# Side-chain edits in a minibinder against a Thermoproteus molybdopterin-binding protein

A tyrosine near the amino terminus of the target, a molybdopterin-binding protein from Thermoproteus, presents its aromatic ring on a surface of β-strands bordered by loops carrying arginine and lysine. A 78-residue minibinder lies across this site with its first and third helices. All structures and binding outcomes described here are computational predictions, not measurements.

Target sequence: MYALVRLRGEIEGVGFKAVVSGDVAQALGLKVGDAVRIESPDGFSGARVVEIDGAMKSGILVTSDVYIALGRRARAVLLKKIERAFEASRIELALGTDAPISAEELRAVVSAIASARVPVFAKFTGYLYAGGGWVKVFVKGVEPREPAYISYDTAISVG

Starting binder sequence: SALDRASEALVAYLNTPDPTQEGLARLYRVLVQVVRRAARREGALHQLPDDLESLREVHEDLSPWIAREARRKARERQ

Predicted structure:
């Protein structure tokens, strides 16, 4: 289902969150707490539904970590409900930063995704603030199966 | 706002059974007039150029989605 994507300016908390319109929620069978795969022409991300807005139509509001990942000029996105997610034993990441990040900063980035309880998959992208700057996180692969939650036990490799 | 409603209507067109570039362009032209009339009615003509530019950008950014739907339907016929 296609929806108009906009940035939610004042969302309580950050971390891969969405507000969906009533018609989107009905069409996809979404409830608060459900996760969505979000596709733009330029990339992929995901979010957890924290609110359903009955006044909005054919729309989705996302946090900045999702919005930036979809591309600044993304106006429409393709939405799919994540019906089932697994647990990742290993993920492979690519990081986009101006400067190298420390192991502690990497753990903070991974922890932010894990605590958001958003399932990840190949080409999942997010933008997170760490080490005094924005870090682009790109998921190259997930083992044993995608989509999957990340936990503190998930093995991380950076390529 | 009239811009928000028009932008939503353009995106909602993609959810119809057979979206086409021509159908989208026709809808866009109608929605341009809706936004113009709303701006005159509400005394918001000073915002109209920015609103029309935003609507034009929405229209242009939907073209990749229409092209994707056309390719998907072509594959289904084979």
């Amino acid at each position: 289902m296609y929806a108009l994507v906009r940035l939610r300016g004042e969302i309580e908390g950050v971390g891969f969150k969405a507000v969906v319109s009533g018609d989107v929620a009905q069409a996809l069978g979404l409830k608060v707490g459900d996760a969505v795969r979000i596709e733009s022409p330029d990339g992929f991300s995901g979010a957890r539904v924290v609110e359903i807005d009955g006044a909005m139509k054919s729309g989705i509001l996302v946090t900045s970590d999702v919005y930036i990942a979809l591309g600044r000029r993304a106006r429409a996105v393709l939405l799919k409900k994540i019906e089932r997610a697994f647990e990742a034993s290993r993920i492979e990441l690519a990081l986009g930063t101006d400067a190298p990040i420390s192991a502690e900063e990497l753990r903070a980035v991974v922890s932010a995704i894990a605590s958001a309880r958003v399932p990840v998959f190949a080409k999942f992208t997010g933008y997170l603030y760490a080490g005094g700057g924005w870090v682009k996180v790109f998921v190259k692969g997930v083992e044993p199966r995608e989509p999957a939650y990340i936990s503190y036990d998930t093995a991380i490799s950076v390529g | 706002s009239a811009l928000d409603r028009a932008s939503e209507a353009l995106v909602a067109y993609l959810n119809t059974p057979d979206p086409t570039q021509e159908g989208l362009a026709r809808l866009y032209r109608v929605l341009v007039q809706v936004v113009r009339r709303a701006a005159r009615r509400e005394g918001a003509l000073h915002q109209l150029p920015d609103d029309l530019e935003s609507l034009r950008e929405v229209h242009e950014d939907l073209s990749p989605w229409i092209a994707r739907e056309a390719r998907r339907k072509a594959r289904e016929r084979q």

Each step makes one edit to the parent sequence, meaning the best design up to that point, and is judged against it.

Step 1. With Val58 changed to Glu, the binder is predicted to hold the target less firmly. The valine, in helix 3, rests against target Arg75, which the glutamate hardly reaches despite its complementary charge. Binder Glu8 also loses target Arg6 and Lys57, and binder Glu69 stops packing against target Tyr2. Nonpolar contact may matter more here than charge.

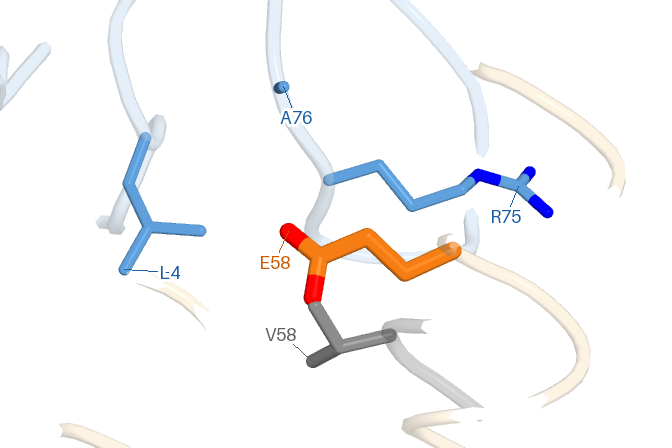
Val58 to Glu, with the old side chain in gray, the new one in orange, and target Leu4, Arg75 and Ala76 in blue. Each close-up shows one of several predicted models, with close polar atoms joined by dashes; the text follows the consensus of the predictions, so the two can differ.

Step 2. The complex between the target and the Glu8 to Gly variant is modelled as less tight than that of the parent sequence. The helix 1 glutamate forms a salt bridge with target Arg6 and lies against Lys57, whereas glycine only grazes Ser58. Binder Asp61 gains a hydrogen bond to the target's Ala76 backbone, but binder Glu69 loses its packing against target Tyr2. The missing charge and glycine's flexibility could both contribute.

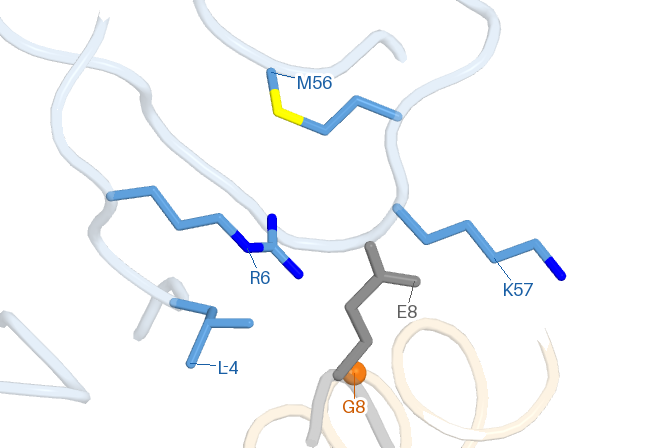
Glu8 to Gly, with target Leu4, Arg6, Met56 and Lys57.

Step 3. Were the binder to take on Val58 to Arg, the expected result would be a large loss of binding. The variant cannot be placed reliably on the target, so its contacts are unknown. Arginine could repel target Arg75, but since both charged replacements fare worse than valine, a preference for a compact nonpolar group is the broader inference.

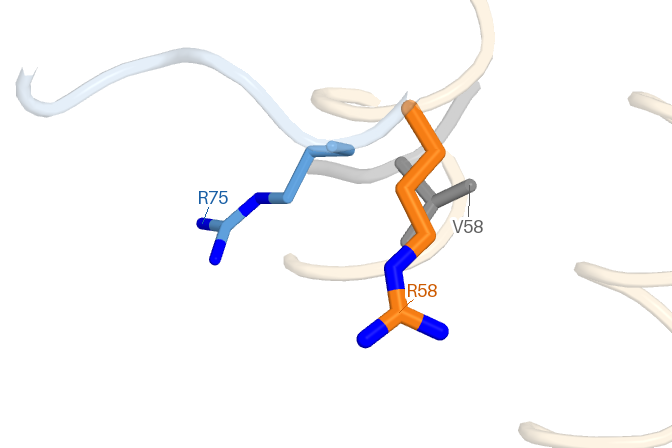
Val58 to Arg, beside target Arg75.

Step 4. After Leu14 is changed to Tyr, the binder is predicted to bind far more loosely. The leucine, in helix 1, leans on target Tyr2, and no dependable arrangement emerges for the variant. There may be too little room for a second aromatic ring beside the target's own.

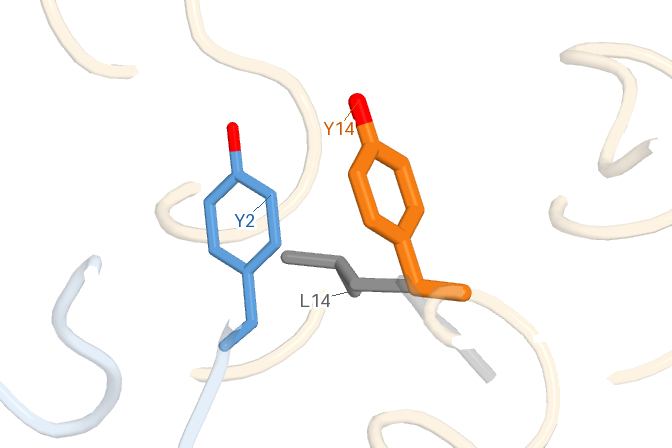
Leu14 to Tyr, beside target Tyr2.

Step 5. If the binder is given the Glu8 to Gln edit, it is expected to bind the target much worse. Glutamine keeps glutamate's shape but lacks the charge that pairs with target Arg6, and the variant's position is uncertain. Both edits at this position suggest that the acid is useful, although the contacts do not explain why glutamine costs more than glycine.

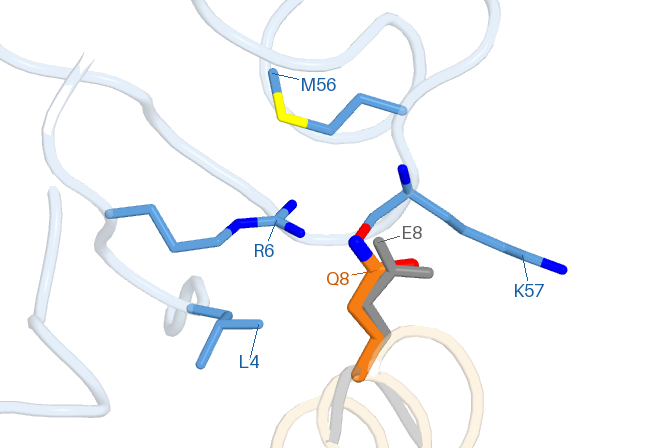
Glu8 to Gln, superimposed on the parent's pose, with target Leu4, Arg6, Met56 and Lys57.

Step 6. With Val11 changed to Ile, the modelled binder holds the target less firmly. Both side chains reach from helix 1 to target Tyr2, Ala3, Leu4 and Ala76. However, binder Ser7 now loses target Leu4, and binder Glu8 loses its salt bridge to target Arg6. The extra carbon may nudge the helix away from a surface that valine already fits closely.

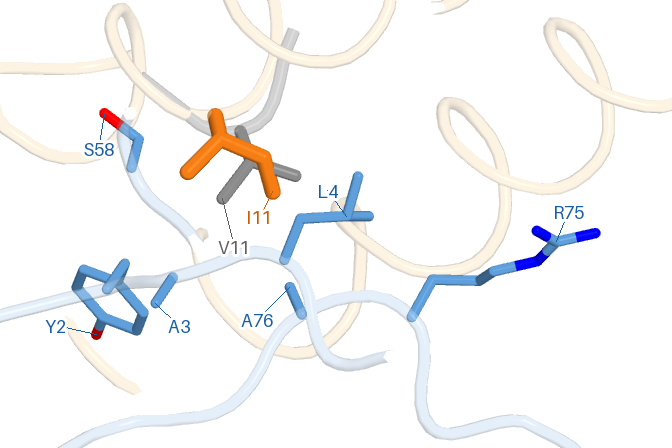
Val11 to Ile, with target Tyr2, Ala3, Leu4, Ser58, Arg75 and Ala76.

Step 7. The complex between the target and the Asp4 to Asn variant is computed to be far weaker than that of the parent sequence. The aspartate, early in helix 1, makes a salt bridge with target Arg6, while the variant has no well-defined placement. Because the amide is nearly the same size as the acid, loss of charge is the probable cause.

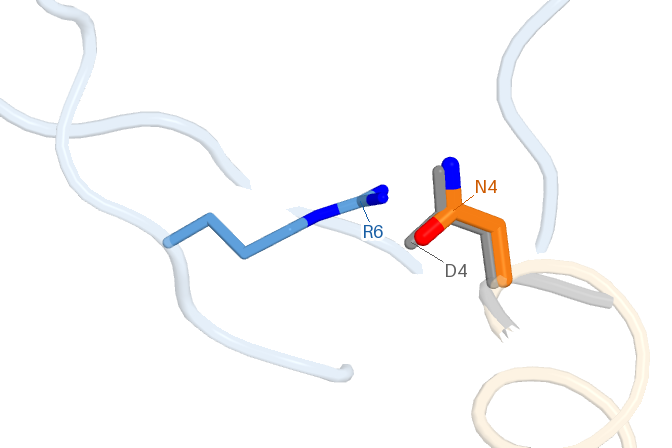
Asp4 to Asn, superimposed on the parent's pose, beside target Arg6.

Step 8. Were the binder to take on Val11 to Tyr, predicted binding would fall sharply. Valine nestles among target Tyr2, Ala3, Leu4 and Ala76, but the tyrosine variant yields no trustworthy contacts. A space that seems tight for isoleucine is unlikely to admit a phenol ring.

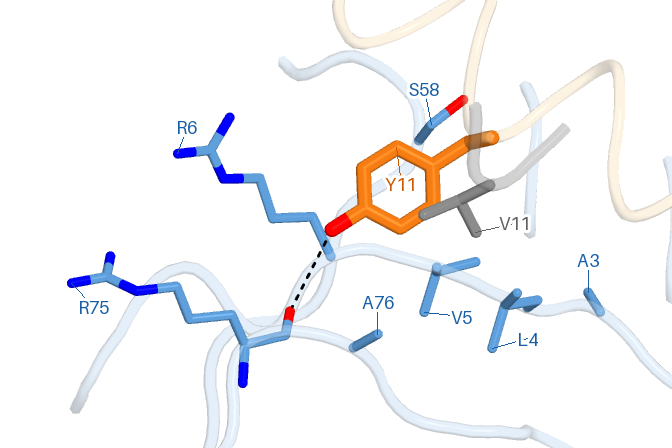
Val11 to Tyr, with target Ala3, Leu4, Val5, Arg6, Ser58, Arg75 and Ala76.

Step 9. After Glu69 is changed to Leu, the binder is expected to bind about as before. The helix 3 glutamate both touches target Tyr2 and forms a hydrogen bond with it, and leucine keeps only the packing. That bond may be worth little, or the added nonpolar surface may compensate. The edit is not carried forward.

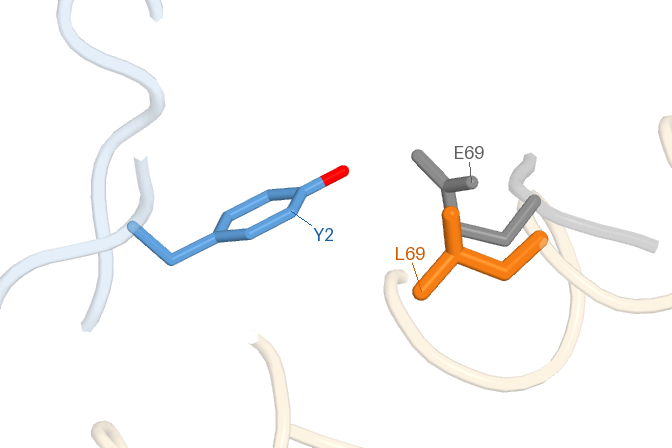
Glu69 to Leu, beside target Tyr2.

Step 10. If the binder is given the Asp61 to Trp edit, it is predicted to bind the target far worse. The aspartate, in helix 3, lies against Arg75 in a target loop, and how the variant would sit is unresolved. The indole removes a negative charge from beside a basic loop and may also crowd it.

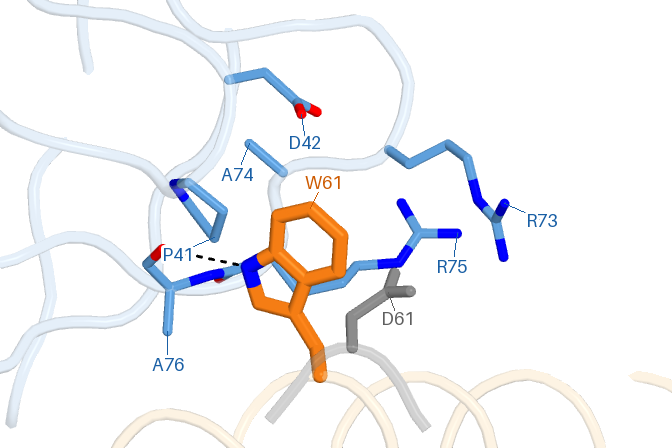
Asp61 to Trp, with target Pro41, Asp42, Arg73, Ala74, Arg75 and Ala76.

Step 11. With Trp65 changed to Thr, the binder's computed hold on the target weakens. From helix 3, tryptophan covers target Tyr2, Glu39, Ser40, Pro41, Ala76 and Leu78 and donates a hydrogen bond to the Ala76 backbone. Threonine retains only Tyr2, and the salt bridge from binder Arg68 to target Glu39 disappears. The small polar residue apparently leaves this patch underfilled.

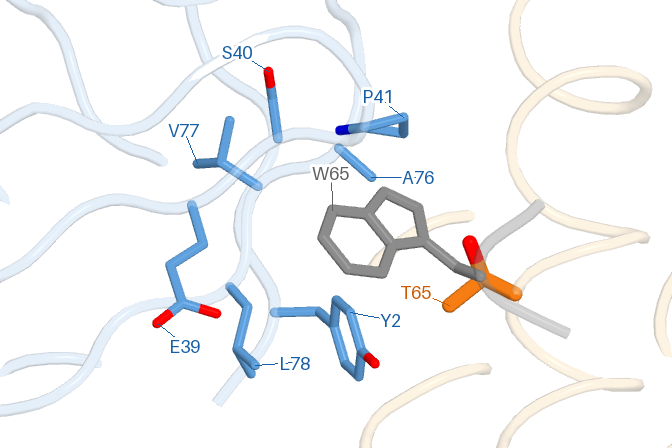
Trp65 to Thr, with target Tyr2, Glu39, Ser40, Pro41, Ala76, Val77 and Leu78.

Step 12. The complex between the target and the Ala12 to Val variant is predicted to be much looser than that of the parent sequence. This helix 1 alanine only brushes target Ser58, and the variant has no reliable placement, so the contacts offer little explanation. Valine's greater bulk or lower helix propensity might be responsible.

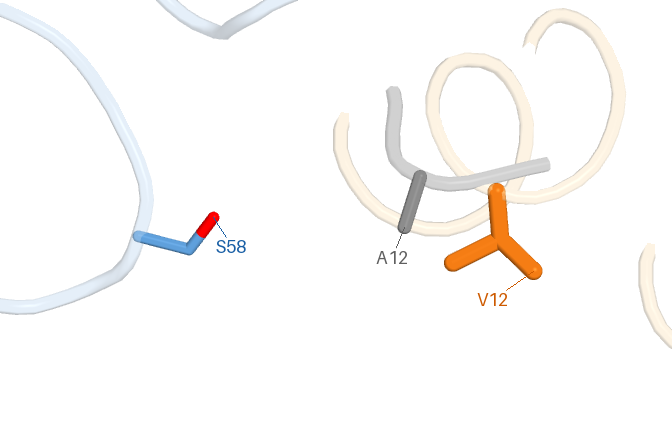
Ala12 to Val, beside target Ser58.

Step 13. Were the binder to take on Leu62 to Asp, the modelled result would be a severe loss of binding. The helix 3 leucine makes only marginal contact with target Ala76, and the variant's binding mode is uncertain. Leucine may support the binder's own helical packing, in which case a partly buried carboxylate would be costly.

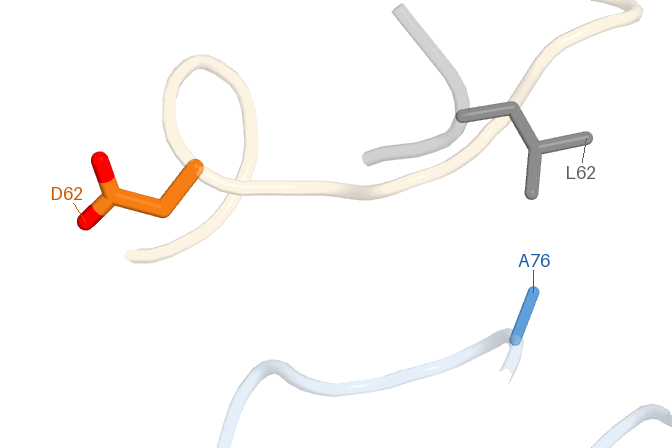
Leu62 to Asp, superimposed on the parent's pose, beside target Ala76.

Step 14. After Asp61 is changed to Leu, the binder is expected to bind more loosely. Leucine keeps the contact with target Arg75 and adds Pro41, while binder Glu69 ceases to pack against target Tyr2. As with tryptophan, nonpolar surface seems a poor substitute for a small acid beside the basic loop.

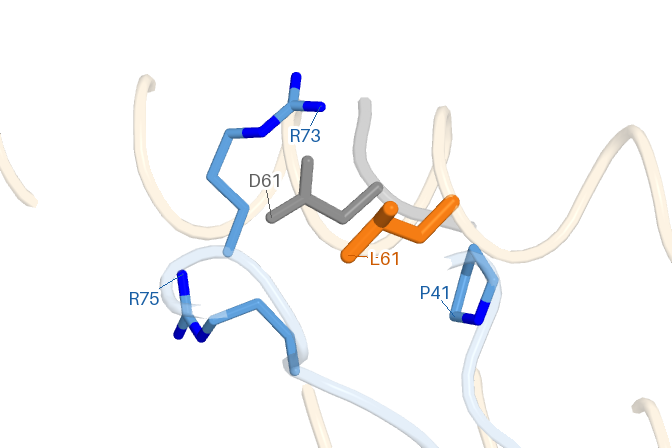
Asp61 to Leu, with target Pro41, Arg73 and Arg75.

Step 15. If the binder is given the Val11 to Met edit, its predicted binding is far worse. No credible arrangement replaces valine's fit against target Tyr2, Ala3, Leu4 and Ala76. Isoleucine, tyrosine and methionine differ in shape and flexibility but are all larger than valine, which points to a size limit.

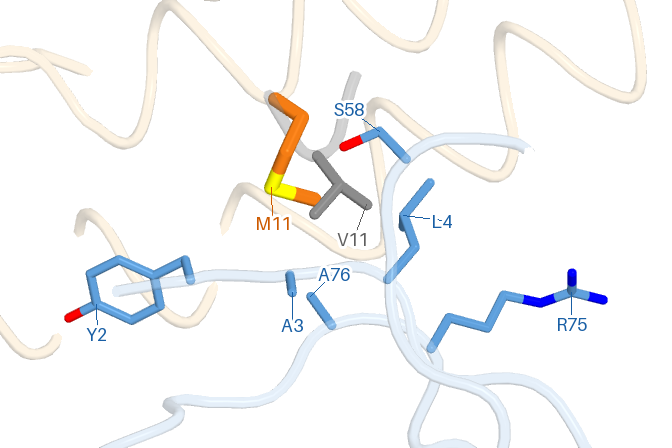
Val11 to Met, with target Tyr2, Ala3, Leu4, Ser58, Arg75 and Ala76.

Step 16. With Trp65 changed to Leu, the binder is predicted to hold the target far more firmly. Leucine keeps target Tyr2, Glu39, Ser40 and Pro41, gives up Ala76 and Leu78, and reaches Val77. Binder Asp61 takes over hydrogen bonding to the target's Ala76 backbone and shifts its packing from target Arg75 to Pro41, while binder Val58 gains target Leu4. Binder Glu8 loses its salt bridge to target Arg6, and binder Glu69 its hydrogen bond to target Tyr2. Leucine plausibly fills the patch better than threonine while letting helix 3 settle closer than tryptophan allows. This variant becomes the parent sequence.

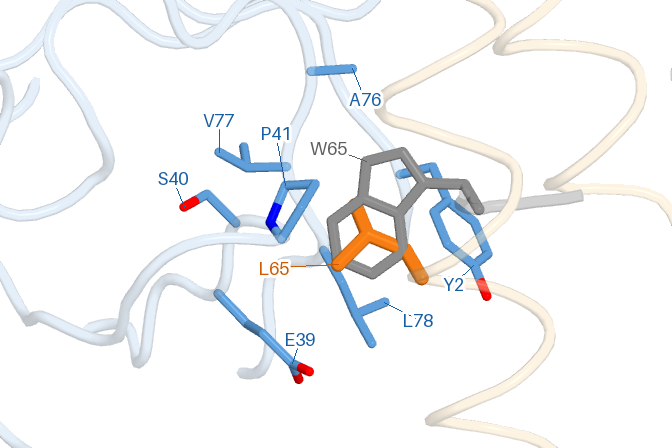
Trp65 to Leu, with target Tyr2, Glu39, Ser40, Pro41, Ala76, Val77 and Leu78.

Step 17. The complex between the target and the Asp61 to Val variant is computed to be far less tight than that of the new parent sequence. Valine still touches target Pro41 and Ala76 and adds Arg73, but it cannot make aspartate's hydrogen bonds to the backbone of target Arg75 and Ala76. Binder Glu69 also comes near the like-charged target Glu39. All three replacements of Asp61 suggest that packing cannot stand in for its carboxylate.

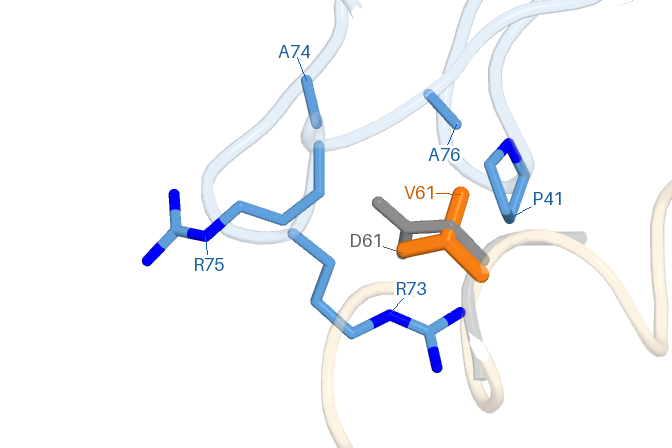
Asp61 to Val, with target Pro41, Arg73, Ala74, Arg75 and Ala76.

Step 18. Were the binder to take on Leu14 to Ala, the predicted result would be an improvement in binding. Alanine maintains the contact with target Tyr2, and binder Ile66 now meets that residue as well. Together with the poor result for tyrosine at this position, this suggests that a smaller side chain lets the target's ring settle between helices 1 and 3. The edit is retained.

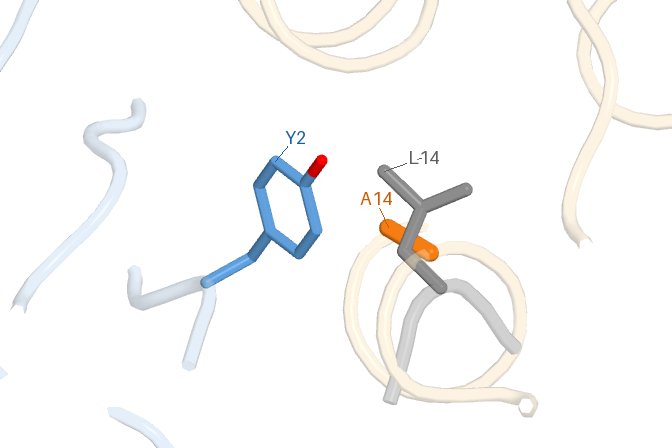
Leu14 to Ala, beside target Tyr2.

The best design combines Trp65 to Leu with Leu14 to Ala. Its interface is modelled with confidence, and it is predicted to bind far better than the starting binder.

Final binder sequence: SALDRASEALVAYANTPDPTQEGLARLYRVLVQVVRRAARREGALHQLPDDLESLREVHEDLSPLIAREARRKARERQ

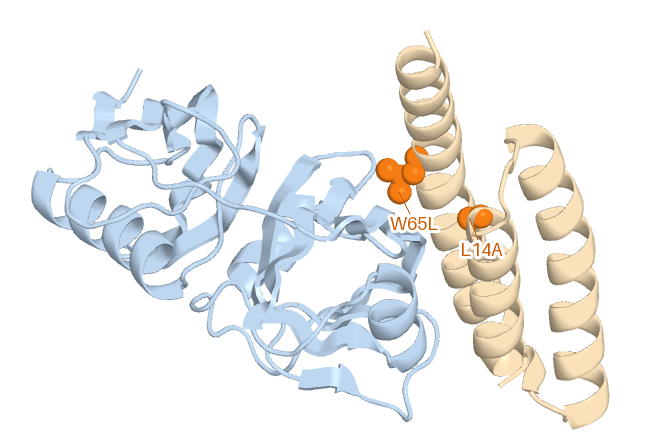
The final complex, with the target in pale blue, the binder in pale orange and the side chains that differ from the start as orange spheres.

The predictions favor a binder that surrounds target Tyr2 with small and medium aliphatic side chains. Val11 and Ala14 supply these from helix 1, and Leu62, Leu65 and Ile66 from helix 3, while binder Val58 covers target Leu4 and Arg75. Fit appears to count for more than size: position 65 does best with leucine, between threonine and tryptophan in bulk, and position 14 with alanine.

Around this nonpolar center, the predictions favor Asp61 for hydrogen bonding to the target backbone at Arg75 and Ala76. They also favor acids at binder positions 4 and 8, although these were varied only in the starting design and neither pairs with target Arg6 in the final complex. Binder Asn15 bonds to the backbone of target Tyr2, binder Glu57 pairs with target Arg73 and Arg75, and binder Arg68 and Arg72 pair with target Glu39, but no step tests these residues. Position 69 tolerates leucine in the starting design. The changes that the predictions discourage are added bulk at binder positions 11, 12 and 14, charge at 58, an acid at 62, a small polar residue at 65, and a hydrophobic replacement for Asp61.